# Substitutions in an antibody Fv against a helix-turn-helix protein

The target was a helix-turn-helix domain-containing protein from Chroococcales: MPKSLTTSEPNILRPEDFDPPLKRKEPSLPGYWTLKEIATELNISFRRVGYDITGYPQKNIEPSLKAFKVGPIFLVSDENALEYIKRYRERKKS

The starting Fv, its heavy (HC) and light (LC) chains each numbered sequentially, was: VH: EVKLLESGPGLVQPSQTLSLTCTVSGFSRTVYDDSWVRQPPGKGLEWIAAILDDDFTDYNSALKSRLSINRDTSKSQVFLKMNSLQTEDTAIYFCTRFDELDSRSYWGPGTMVTVSS VL: DIQMTQSPPSLSASLGDKVTITCQASQDVSNRVAWYQQKPGKAPRQLIRYASTLTLGTPSRFSGSGSGRDFSFSISNVASEDIASYYCLQYFRGNTFGAGTKLEIK

Structure prediction before any mutation:
């Protein structure tokens, strides 16, 4: 067992790491966030979140949120969703 | 009951700036986008501006240099400014809100703007 | 901007007919197409979103299909209350209406 249990896998966010706390109590699909859940968390339109998945070159938005497409629905892993929420909240604070 | 109502000047002269206000009442949700759509008399619909987030606006590319959309969420108001008006800008101007959670589209009755000397 | 080429510009139908309107996008818009109905003197009403999903209150005789660039909208069993203009809208990137189709009843 390496001593570098530095347990600081500091890039792995957990729901309890958020201030203010996350609104979502029960996931629609465990391990994932839907666009609806992310948009609700940030109080923004689904289309705004979607642009971070698909990009919008004319607005200089490159894809930055990895998603798994199931038919018409995008699913975002917990890790990617929490990083996106944190990043978005930090951007809005400035 | 959700209601949207546009207000504007009615008659304006060429080269002036149009200022429109959309007032939204009866809407309590926080996930939505707002847009302005215009329709010249006897012609089709033209989407001209949208605001998805306070720092994310999107414009019809042909009109972009003359347009500004803003909103004041504390007053439930959406604003449109259009500079350098021409007679071709004569149209009914509608505001519309899309509620992504309910998949509902809300529209005002529109306000007529006539650009004439 | 993404263009939406809507066809035909006008239709004349008898009661009970099936009519079809098409839109072609200038690039792939996934399923991000809506269909609007506008009756004379009224604000537009969204009938369909996501290419094929009826909005609340839209009669089942209305339908939509398509994905990518090619989209269709149909009214089966046309009724007198269907006299209106119909517009497609892409909302994949920005928003673009088609030019519209005026439906008249013979």
């Amino acid at each position: 067992m390496p001593k570098s249990l530095t347990t600081s896998e500091p890039n792995i966010l957990r729901p309890e790491d958020f201030d203010p706390p996350l609104k979502r109590k029960e996931p629609s699909l465990p391990g994932y966030w839907t666009l609806k859940e992310i948009a609700t968390e940030l109080n923004i339109s689904f289309r705004r979140v979607g642009y971070d998945i698909t990009g919008y070159p004319q607005k200089n938005i490159e894809p930055s949120l990895k998603a798994f497409k199931v038919g018409p629905i995008f699913l975002v892993s917990d890790e990617n969703a929490l990083e996106y929420i944190k990043r978005y909240r930090e951007r809005k604070k400035s | 009951e959700v209601k949207l109502l546009e207000s504007g000047p009615g008659l304006v002269q060429p080269s002036q700036t149009l200022s429109l206000t959309c007032t939204v009442s009866g809407f309590s949700r926080t996930v939505y986008d707002d847009s302005w759509v215009r329709q010249p008399p006897g012609k089709g619909l033209e989407w001209i501006a949208a605001i998805l987030d306070d720092d994310f606006t999107d414009y019809n590319s042909a009109l972009k240099s003359r347009l500004s959309i803003n909103r004041d969420t504390s007053k439930s108001q959406v604003f449109l400014k259009m500079n350098s008006l021409q007679t071709e800008d004569t149209a009914i101007y509608f505001c519309t809100r899309f509620d992504e959670l309910d998949s509902r589209s809300y529209w005002g009755p529109g306000t007529m703007v006539t650009v004439s000397s | 901007d993404i263009q939406m080429t809507q066809s035909p510009p006008s239709l004349s139908a008898s009661l009970g007919d099936k009519v079809t309107i098409t839109c072609q996008a200038s690039q792939d818009v996934s399923n991000r197409v809506a269909w609007y109905q506008q009756k004379p003197g009224k604000a537009p009403r969204q009938l369909i979103r996501y290419a094929s999903t009826l909005t609340l209150g839209t009669p089942s005789r209305f339908s939509g299909s398509g994905s990518g660039r090619d989209f269709s909208f149909s009214i089966s069993n046309v009724a007198s209350e269907d006299i209106a203009s119909y517009y497609c809208l892409q909302y994949f990137r920005g928003n673009t209406f088609g030019a519209g189709t005026k439906l008249e009843i013979k």

All structures and binding effects here were computed, not measured.

## 1. HC L52K, D53K, E100S, L101P

HC L52 lay against target R47, R48 and Y51, while HC D53 bonded to target Y88 and K92. HC E100 and L101 both touched target F46. With all four replaced, the predicted hold on the target was far weaker. No reliable pose emerged, but two lysines facing a basic surface were plausible liabilities.

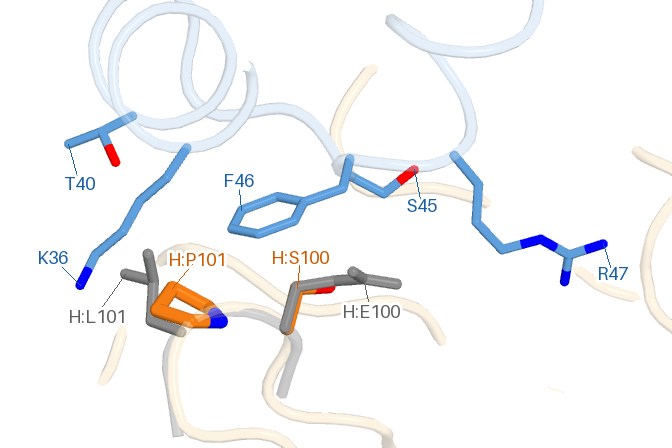
HC L101P and E100S on the earlier pose, old side chains gray and new orange, with target K36, S45 and F46 in blue. Here and below, any dashes link polar atoms that lie close in one sampled model; the text goes by what most predictions agree on, which may be fewer bonds.

## 2. LC G94P, N95S

The LC G94 backbone hydrogen-bonded to target R47, Y51 and Y56, and LC N95 to the same arginine. This mutant was expected to bind far less tightly than the current lead. It could not be placed with confidence; proline, rigid and lacking an amide hydrogen, may have disrupted that backbone network.

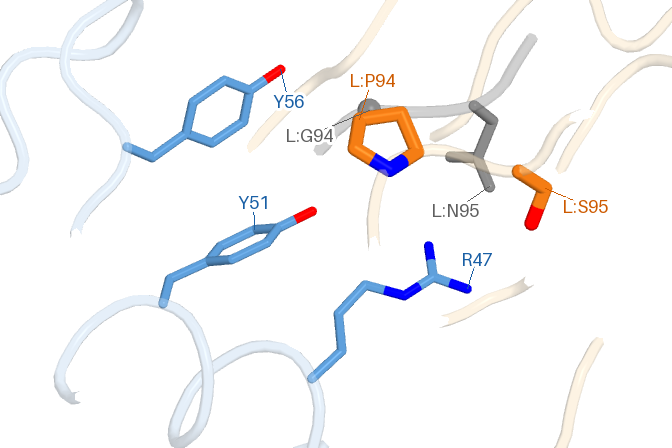
LC G94P and N95S with target R47, Y51 and Y56.

## 3. LC R32H, F92S

LC R32 only grazed target F74, as LC F92 did target Y51. Relative to the current lead, the mutant probably bound much worse. Its pose was uncertain, and such marginal contacts did not explain the loss.

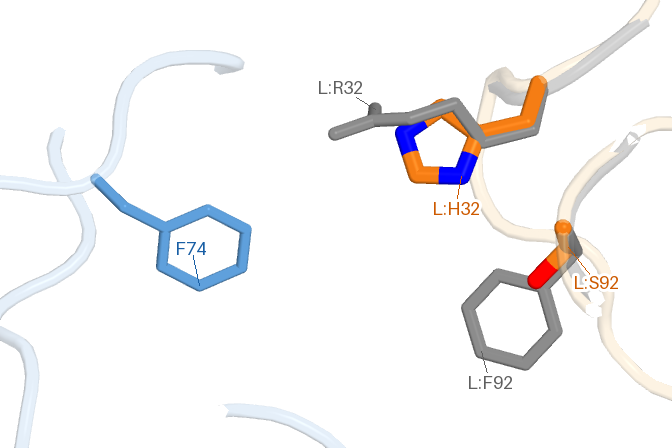
LC R32H and F92S on the earlier pose, with target F74.

## 4. HC F56Y

HC F56, in CDR-H2, nestled among target R48, Y51, Y56, K59 and I61. The substitution added just a hydroxyl, and predicted affinity fell sharply. No dependable pose resulted, but the site may have lacked room or a bonding partner for that hydroxyl.

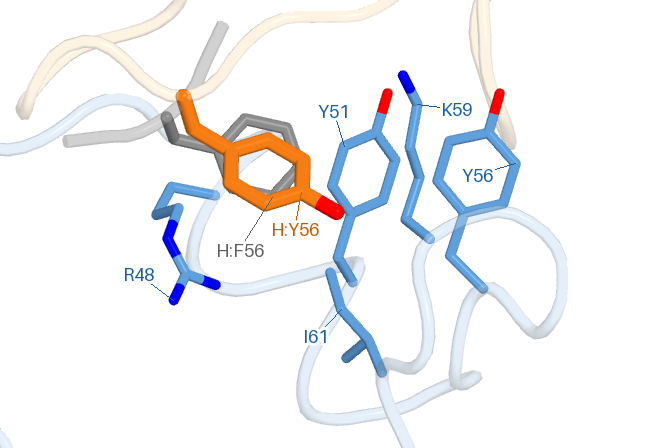
HC F56Y with target R48, Y51, Y56, K59 and I61.

## 5. LC R32D

This substitution reversed the charge of a CDR-L1 residue that brushed target F74. Set against the current lead, the mutant showed superior predicted binding and replaced it.

LC D32 made no lasting contact itself. Elsewhere, HC V31 gained packing against target T40, and HC L52 and E100 hydrogen-bonded to the target backbone at S45 and R47, respectively. A more negative Fv may simply have suited this basic surface.

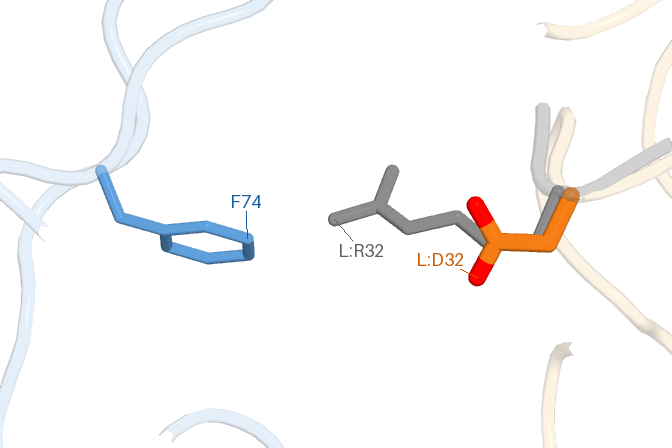
LC R32D with target F74.

## 6. HC D33S, F56W, E100D and LC F92L

HC D33 formed a salt bridge with target R47, and HC F56 filled its pocket. HC E100 contacted target S45 through R47, while LC F92 skimmed target Y51. Modelled binding was severely impaired.

HC S33 lost the bridge, and HC W56 no longer packed against target R48 or I61. HC D100 bonded to target S45, and LC L92 stayed marginal. The first two changes were plausible causes, though neither was isolated.

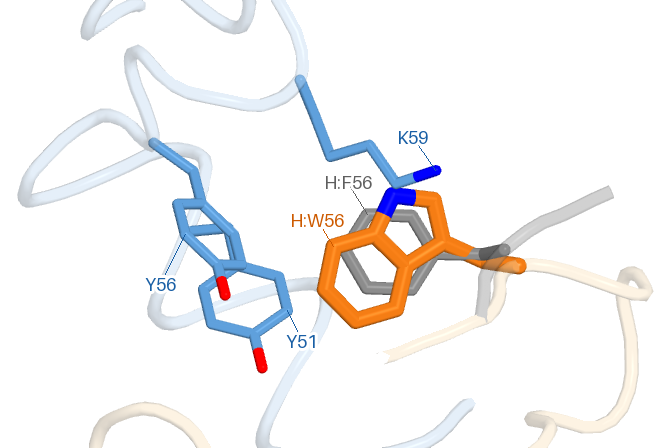
HC F56W with target Y51, Y56 and K59, the old binder overlaid on the new pose.

## 7. HC F56V and LC G94Y

Both original residues met target Y51, HC F56 by packing and LC G94 through its backbone, which also bonded to target R47. In this mutant, the computed hold was much weaker. The pose was unresolved; valine may have underfilled the pocket while tyrosine crowded CDR-L3.

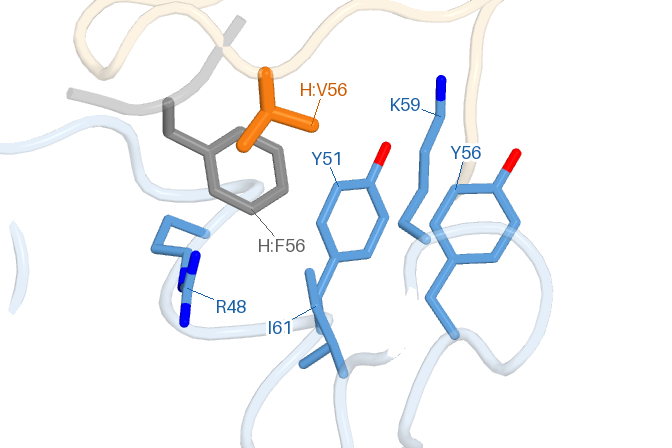
HC F56V with target R48, Y51, Y56, K59 and I61.

## 8. HC L52I, D55F, F56Q and LC R93K

HC L52 and F56 shared target R48 and Y51, and HC D55 grazed target K92. LC R93 bonded to the target backbone at T54 and G55. The mutant was expected to bind less tightly than the current lead.

HC I52 lost target S45 and R48, HC Q56 made only glancing contacts, and LC K93 lost the bond to target T54. However, HC F55 packed against target R48, Y51 and I61, perhaps partly replacing the ring removed next door.

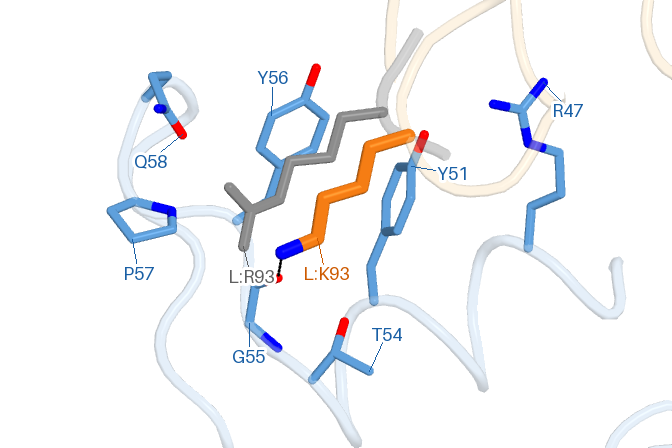
LC R93K with target T54, G55, Y56 and P57.

## 9. HC T30R, Y32A, D54S, F56I

HC T30 hydrogen-bonded to target N43, HC Y32 and D54 brushed target S45 and K92 respectively, and HC F56 occupied its pocket. Relative to the current lead, predicted binding was far worse.

HC R30 lost its bond and HC A32 had no stable contact, although HC S54 bonded to target Y88. HC I56 retained only target R48 and Y51, so reduced packing may have contributed.

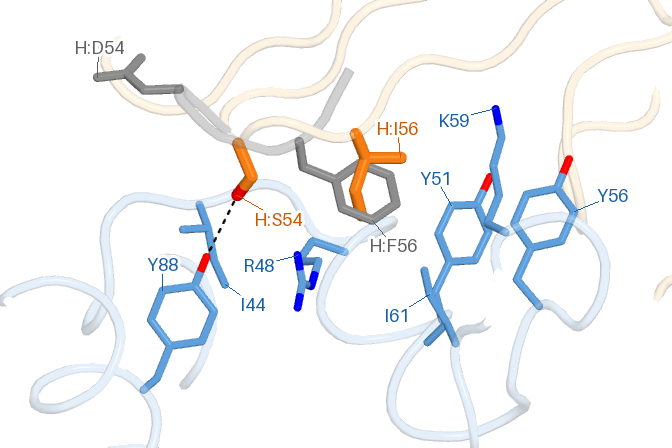
HC F56I and D54S with target R48, Y51, Y56 and Y88.

## 10. LC F92P, N95G

LC F92 lightly touched target Y51, and LC N95 hydrogen-bonded to target R47. With both substituted, computed affinity dropped steeply. No trustworthy pose was found. Glycine removed a polar side chain, and either substitution could have reshaped CDR-L3.

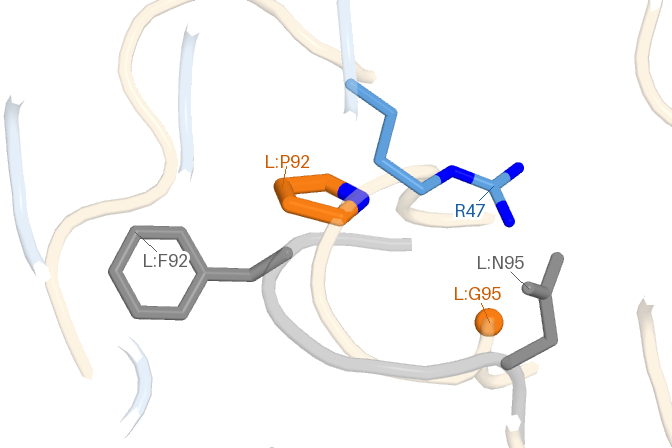
LC F92P and N95G with target R47.

## 11. HC F56L

Leucine replaced the ring that spanned target R48, Y51, Y56, K59 and I61. Compared with the current lead, modelled binding was markedly inferior. HC L56 kept only target Y51, and a new salt bridge from HC D54 to target R48 did not compensate. The pocket apparently needed phenylalanine's flat shape as well as its hydrophobicity.

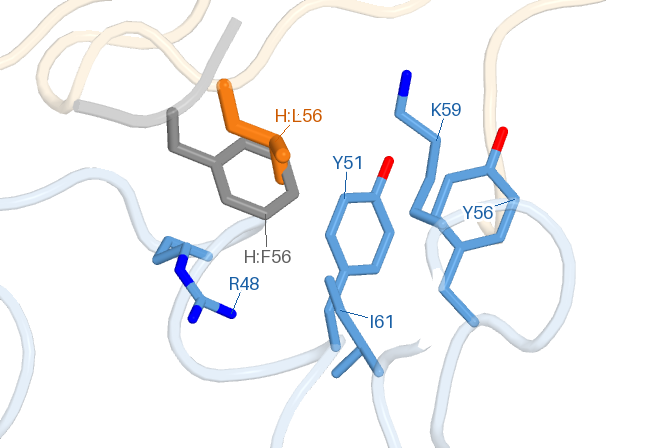
HC F56L with target R48, Y51, Y56, K59 and I61.

## 12. HC D55N, F56W and LC S30R, F92V

Unlike the well-packed HC F56, HC D55, LC S30 and LC F92 merely skirted target K92, K69 and Y51, respectively. Predicted binding was greatly impaired, with no convincing pose. Tryptophan's bulk and the more positive charge near target lysines could both have hurt.

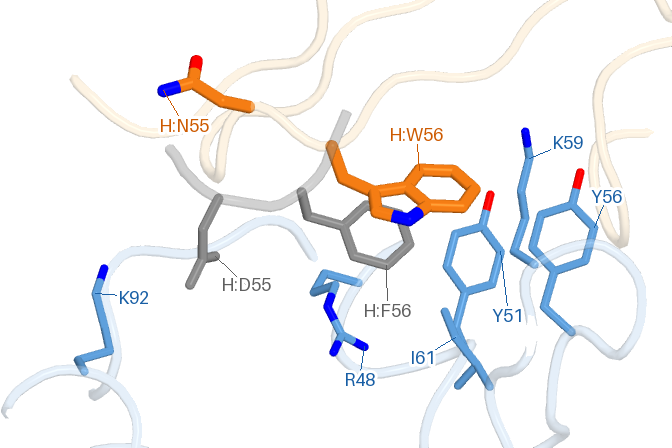
HC F56W and D55N with target R48, Y51, Y56 and K92.

## 13. HC D53E

HC D53 touched target I44, hydrogen-bonded to target Y88 and paired with target K92. With one extra methylene, the predicted hold was far weaker.

HC E53 traded those polar partners for bonds to target S45, while CDR-H1 lost packing against target A39 and T40. The longer side chain may have fitted poorly, though the contacts alone did not explain so large a drop.

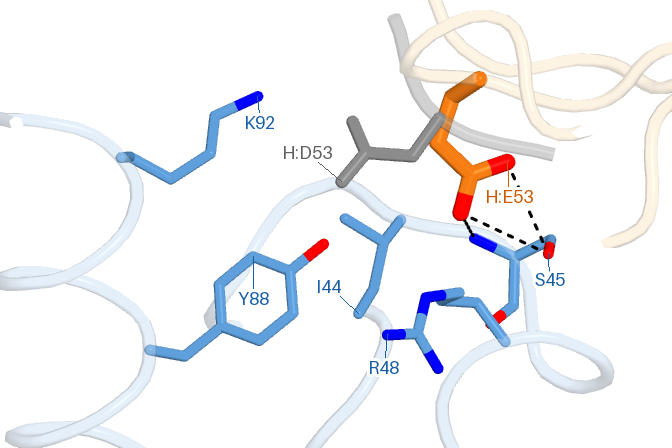
HC D53E with target I44, S45, Y88 and K92.

## 14. HC E100D and LC R93Q

HC E100 bonded to the target backbone at F46 and R47. LC R93 did so at T54 and G55, also resting against target Y56 and P57. The mutant was expected to bind more tightly than the current lead, and both substitutions were carried forward alongside LC R32D.

HC D100 kept its bond and packing with target F46, and LC Q93 still lay against target Y56. These sparser contacts did not explain the gain; shedding another positive charge might have helped, but neither substitution was tested alone.

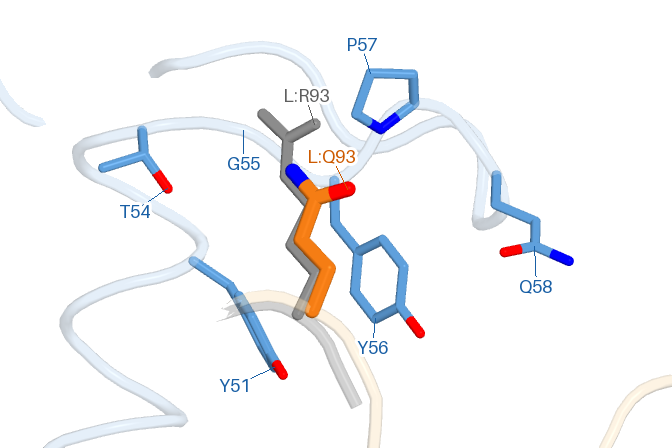
LC R93Q with target T54, G55, Y56 and P57.

## 15. LC Y91S

LC Y91 made a backbone hydrogen bond to target R47. Relative to the current lead, the serine mutant was predicted to bind much worse. LC S91 scarcely reached that arginine, and HC V31 lost target A39 and F46. The aromatic ring had probably helped position CDR-L3.

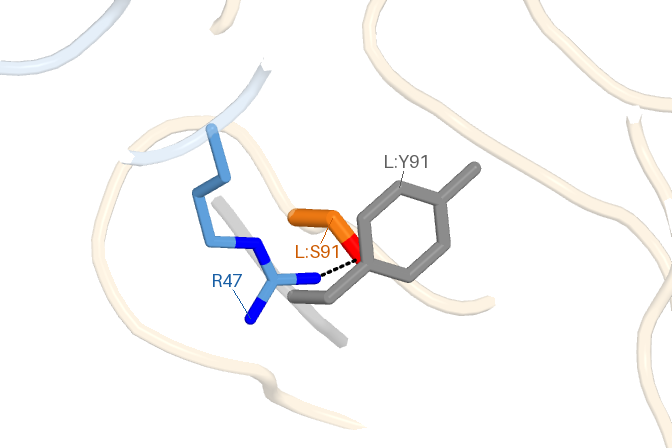
LC Y91S with target R47.

## 16. HC D53N, D54P and LC Y91F, N95E

HC D53 contacted target I44, Y88 and K92, whereas HC D54 had no steady partner. LC Y91 and N95 both bonded to target R47. With these substitutions, predicted affinity rose, and the mutant became the current lead.

HC N53 bonded to the target backbone at N43 and S45, and HC P54 leaned on target I44. LC F91 and E95 both packed against target R47, the glutamate adding a salt bridge. That charge pairing and a closer CDR-H2 fit were plausible contributors, but their effects could not be separated.

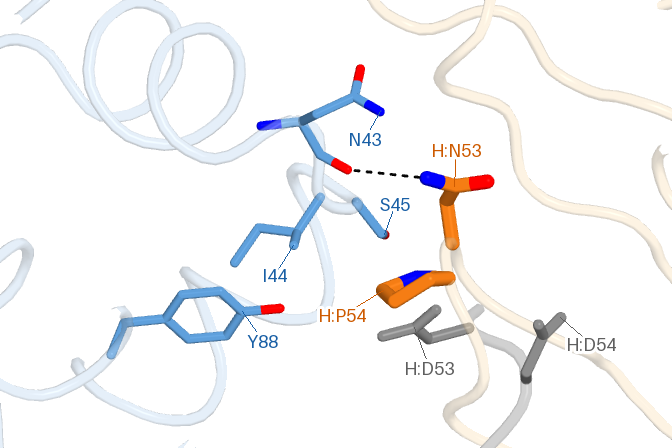
HC D53N and D54P with target N43, I44, S45 and Y88, the old binder overlaid on the new pose.

## 17. LC N31K

LC N31 made fleeting contact with target K69 and P72. Set against the current lead, the mutant was about equal in computed binding and was not kept. LC K31 packed against target P72 and HC V31 regained target F46, gains perhaps offset by the added positive charge.

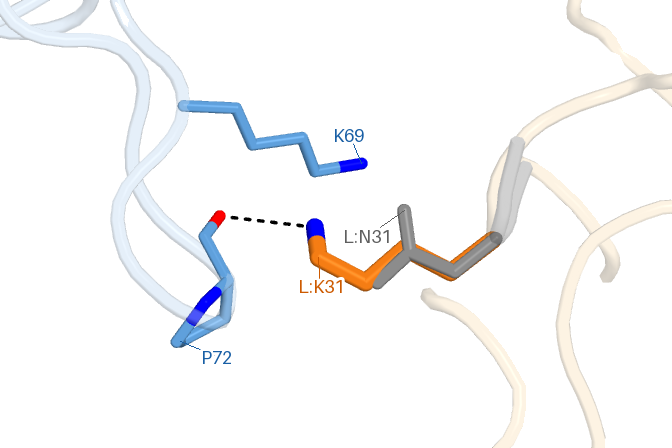
LC N31K with target K69 and P72.

## 18. HC T30S

HC T30 hydrogen-bonded to target N43. Predicted binding was essentially preserved with serine, and the current lead stood. HC S30 made the same bond, suggesting that threonine's methyl group was dispensable.

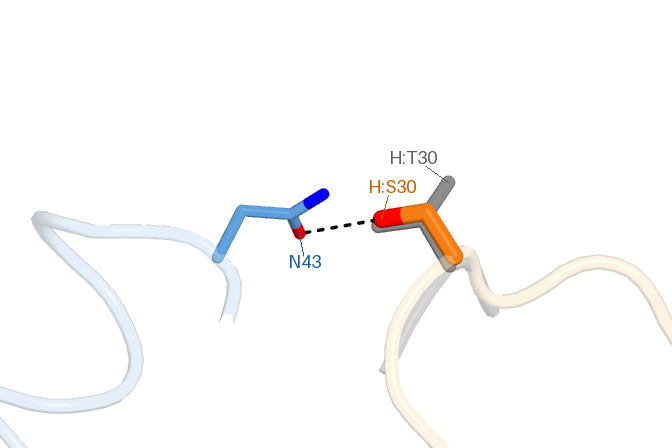
HC T30S with target N43.

## The resulting design and the target's preferences

Mutant 16 was the best overall, with far better predicted binding than the start and a confidently modelled interface. It carried HC D53N, D54P and E100D with LC R32D, Y91F, R93Q and N95E.

Its sequence was: VH: EVKLLESGPGLVQPSQTLSLTCTVSGFSRTVYDDSWVRQPPGKGLEWIAAILNPDFTDYNSALKSRLSINRDTSKSQVFLKMNSLQTEDTAIYFCTRFDDLDSRSYWGPGTMVTVSS VL: DIQMTQSPPSLSASLGDKVTITCQASQDVSNDVAWYQQKPGKAPRQLIRYASTLTLGTPSRFSGSGSGRDFSFSISNVASEDIASYYCLQFFQGETFGAGTKLEIK

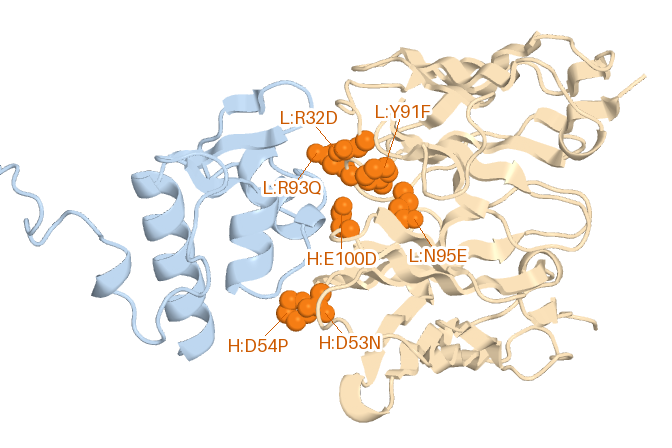
The final complex, target pale blue and binder pale orange, with side chains differing from the start as orange spheres.

The predictions favored phenylalanine at HC 56, packed among target R48, Y51, Y56, K59 and I61. Every mutant that replaced it fared worse, including tyrosine and leucine alone. Around target R47, they favored an aromatic ring at LC 91 and, on evidence from combined substitutions only, leucine at HC 52, glycine at LC 94 and glutamate at LC 95.

Along target N43 to F46, the preferred design offered a small hydroxyl side chain at HC 30, asparagine and proline at HC 53 and 54, and aspartate and leucine at HC 100 and 101. Less positive charge on the light chain accompanied every predicted improvement. The models argued against glutamate at HC 53 and serine at LC 91 and, less conclusively, against prolines at LC 92 or 94 and lysines in CDR-H2.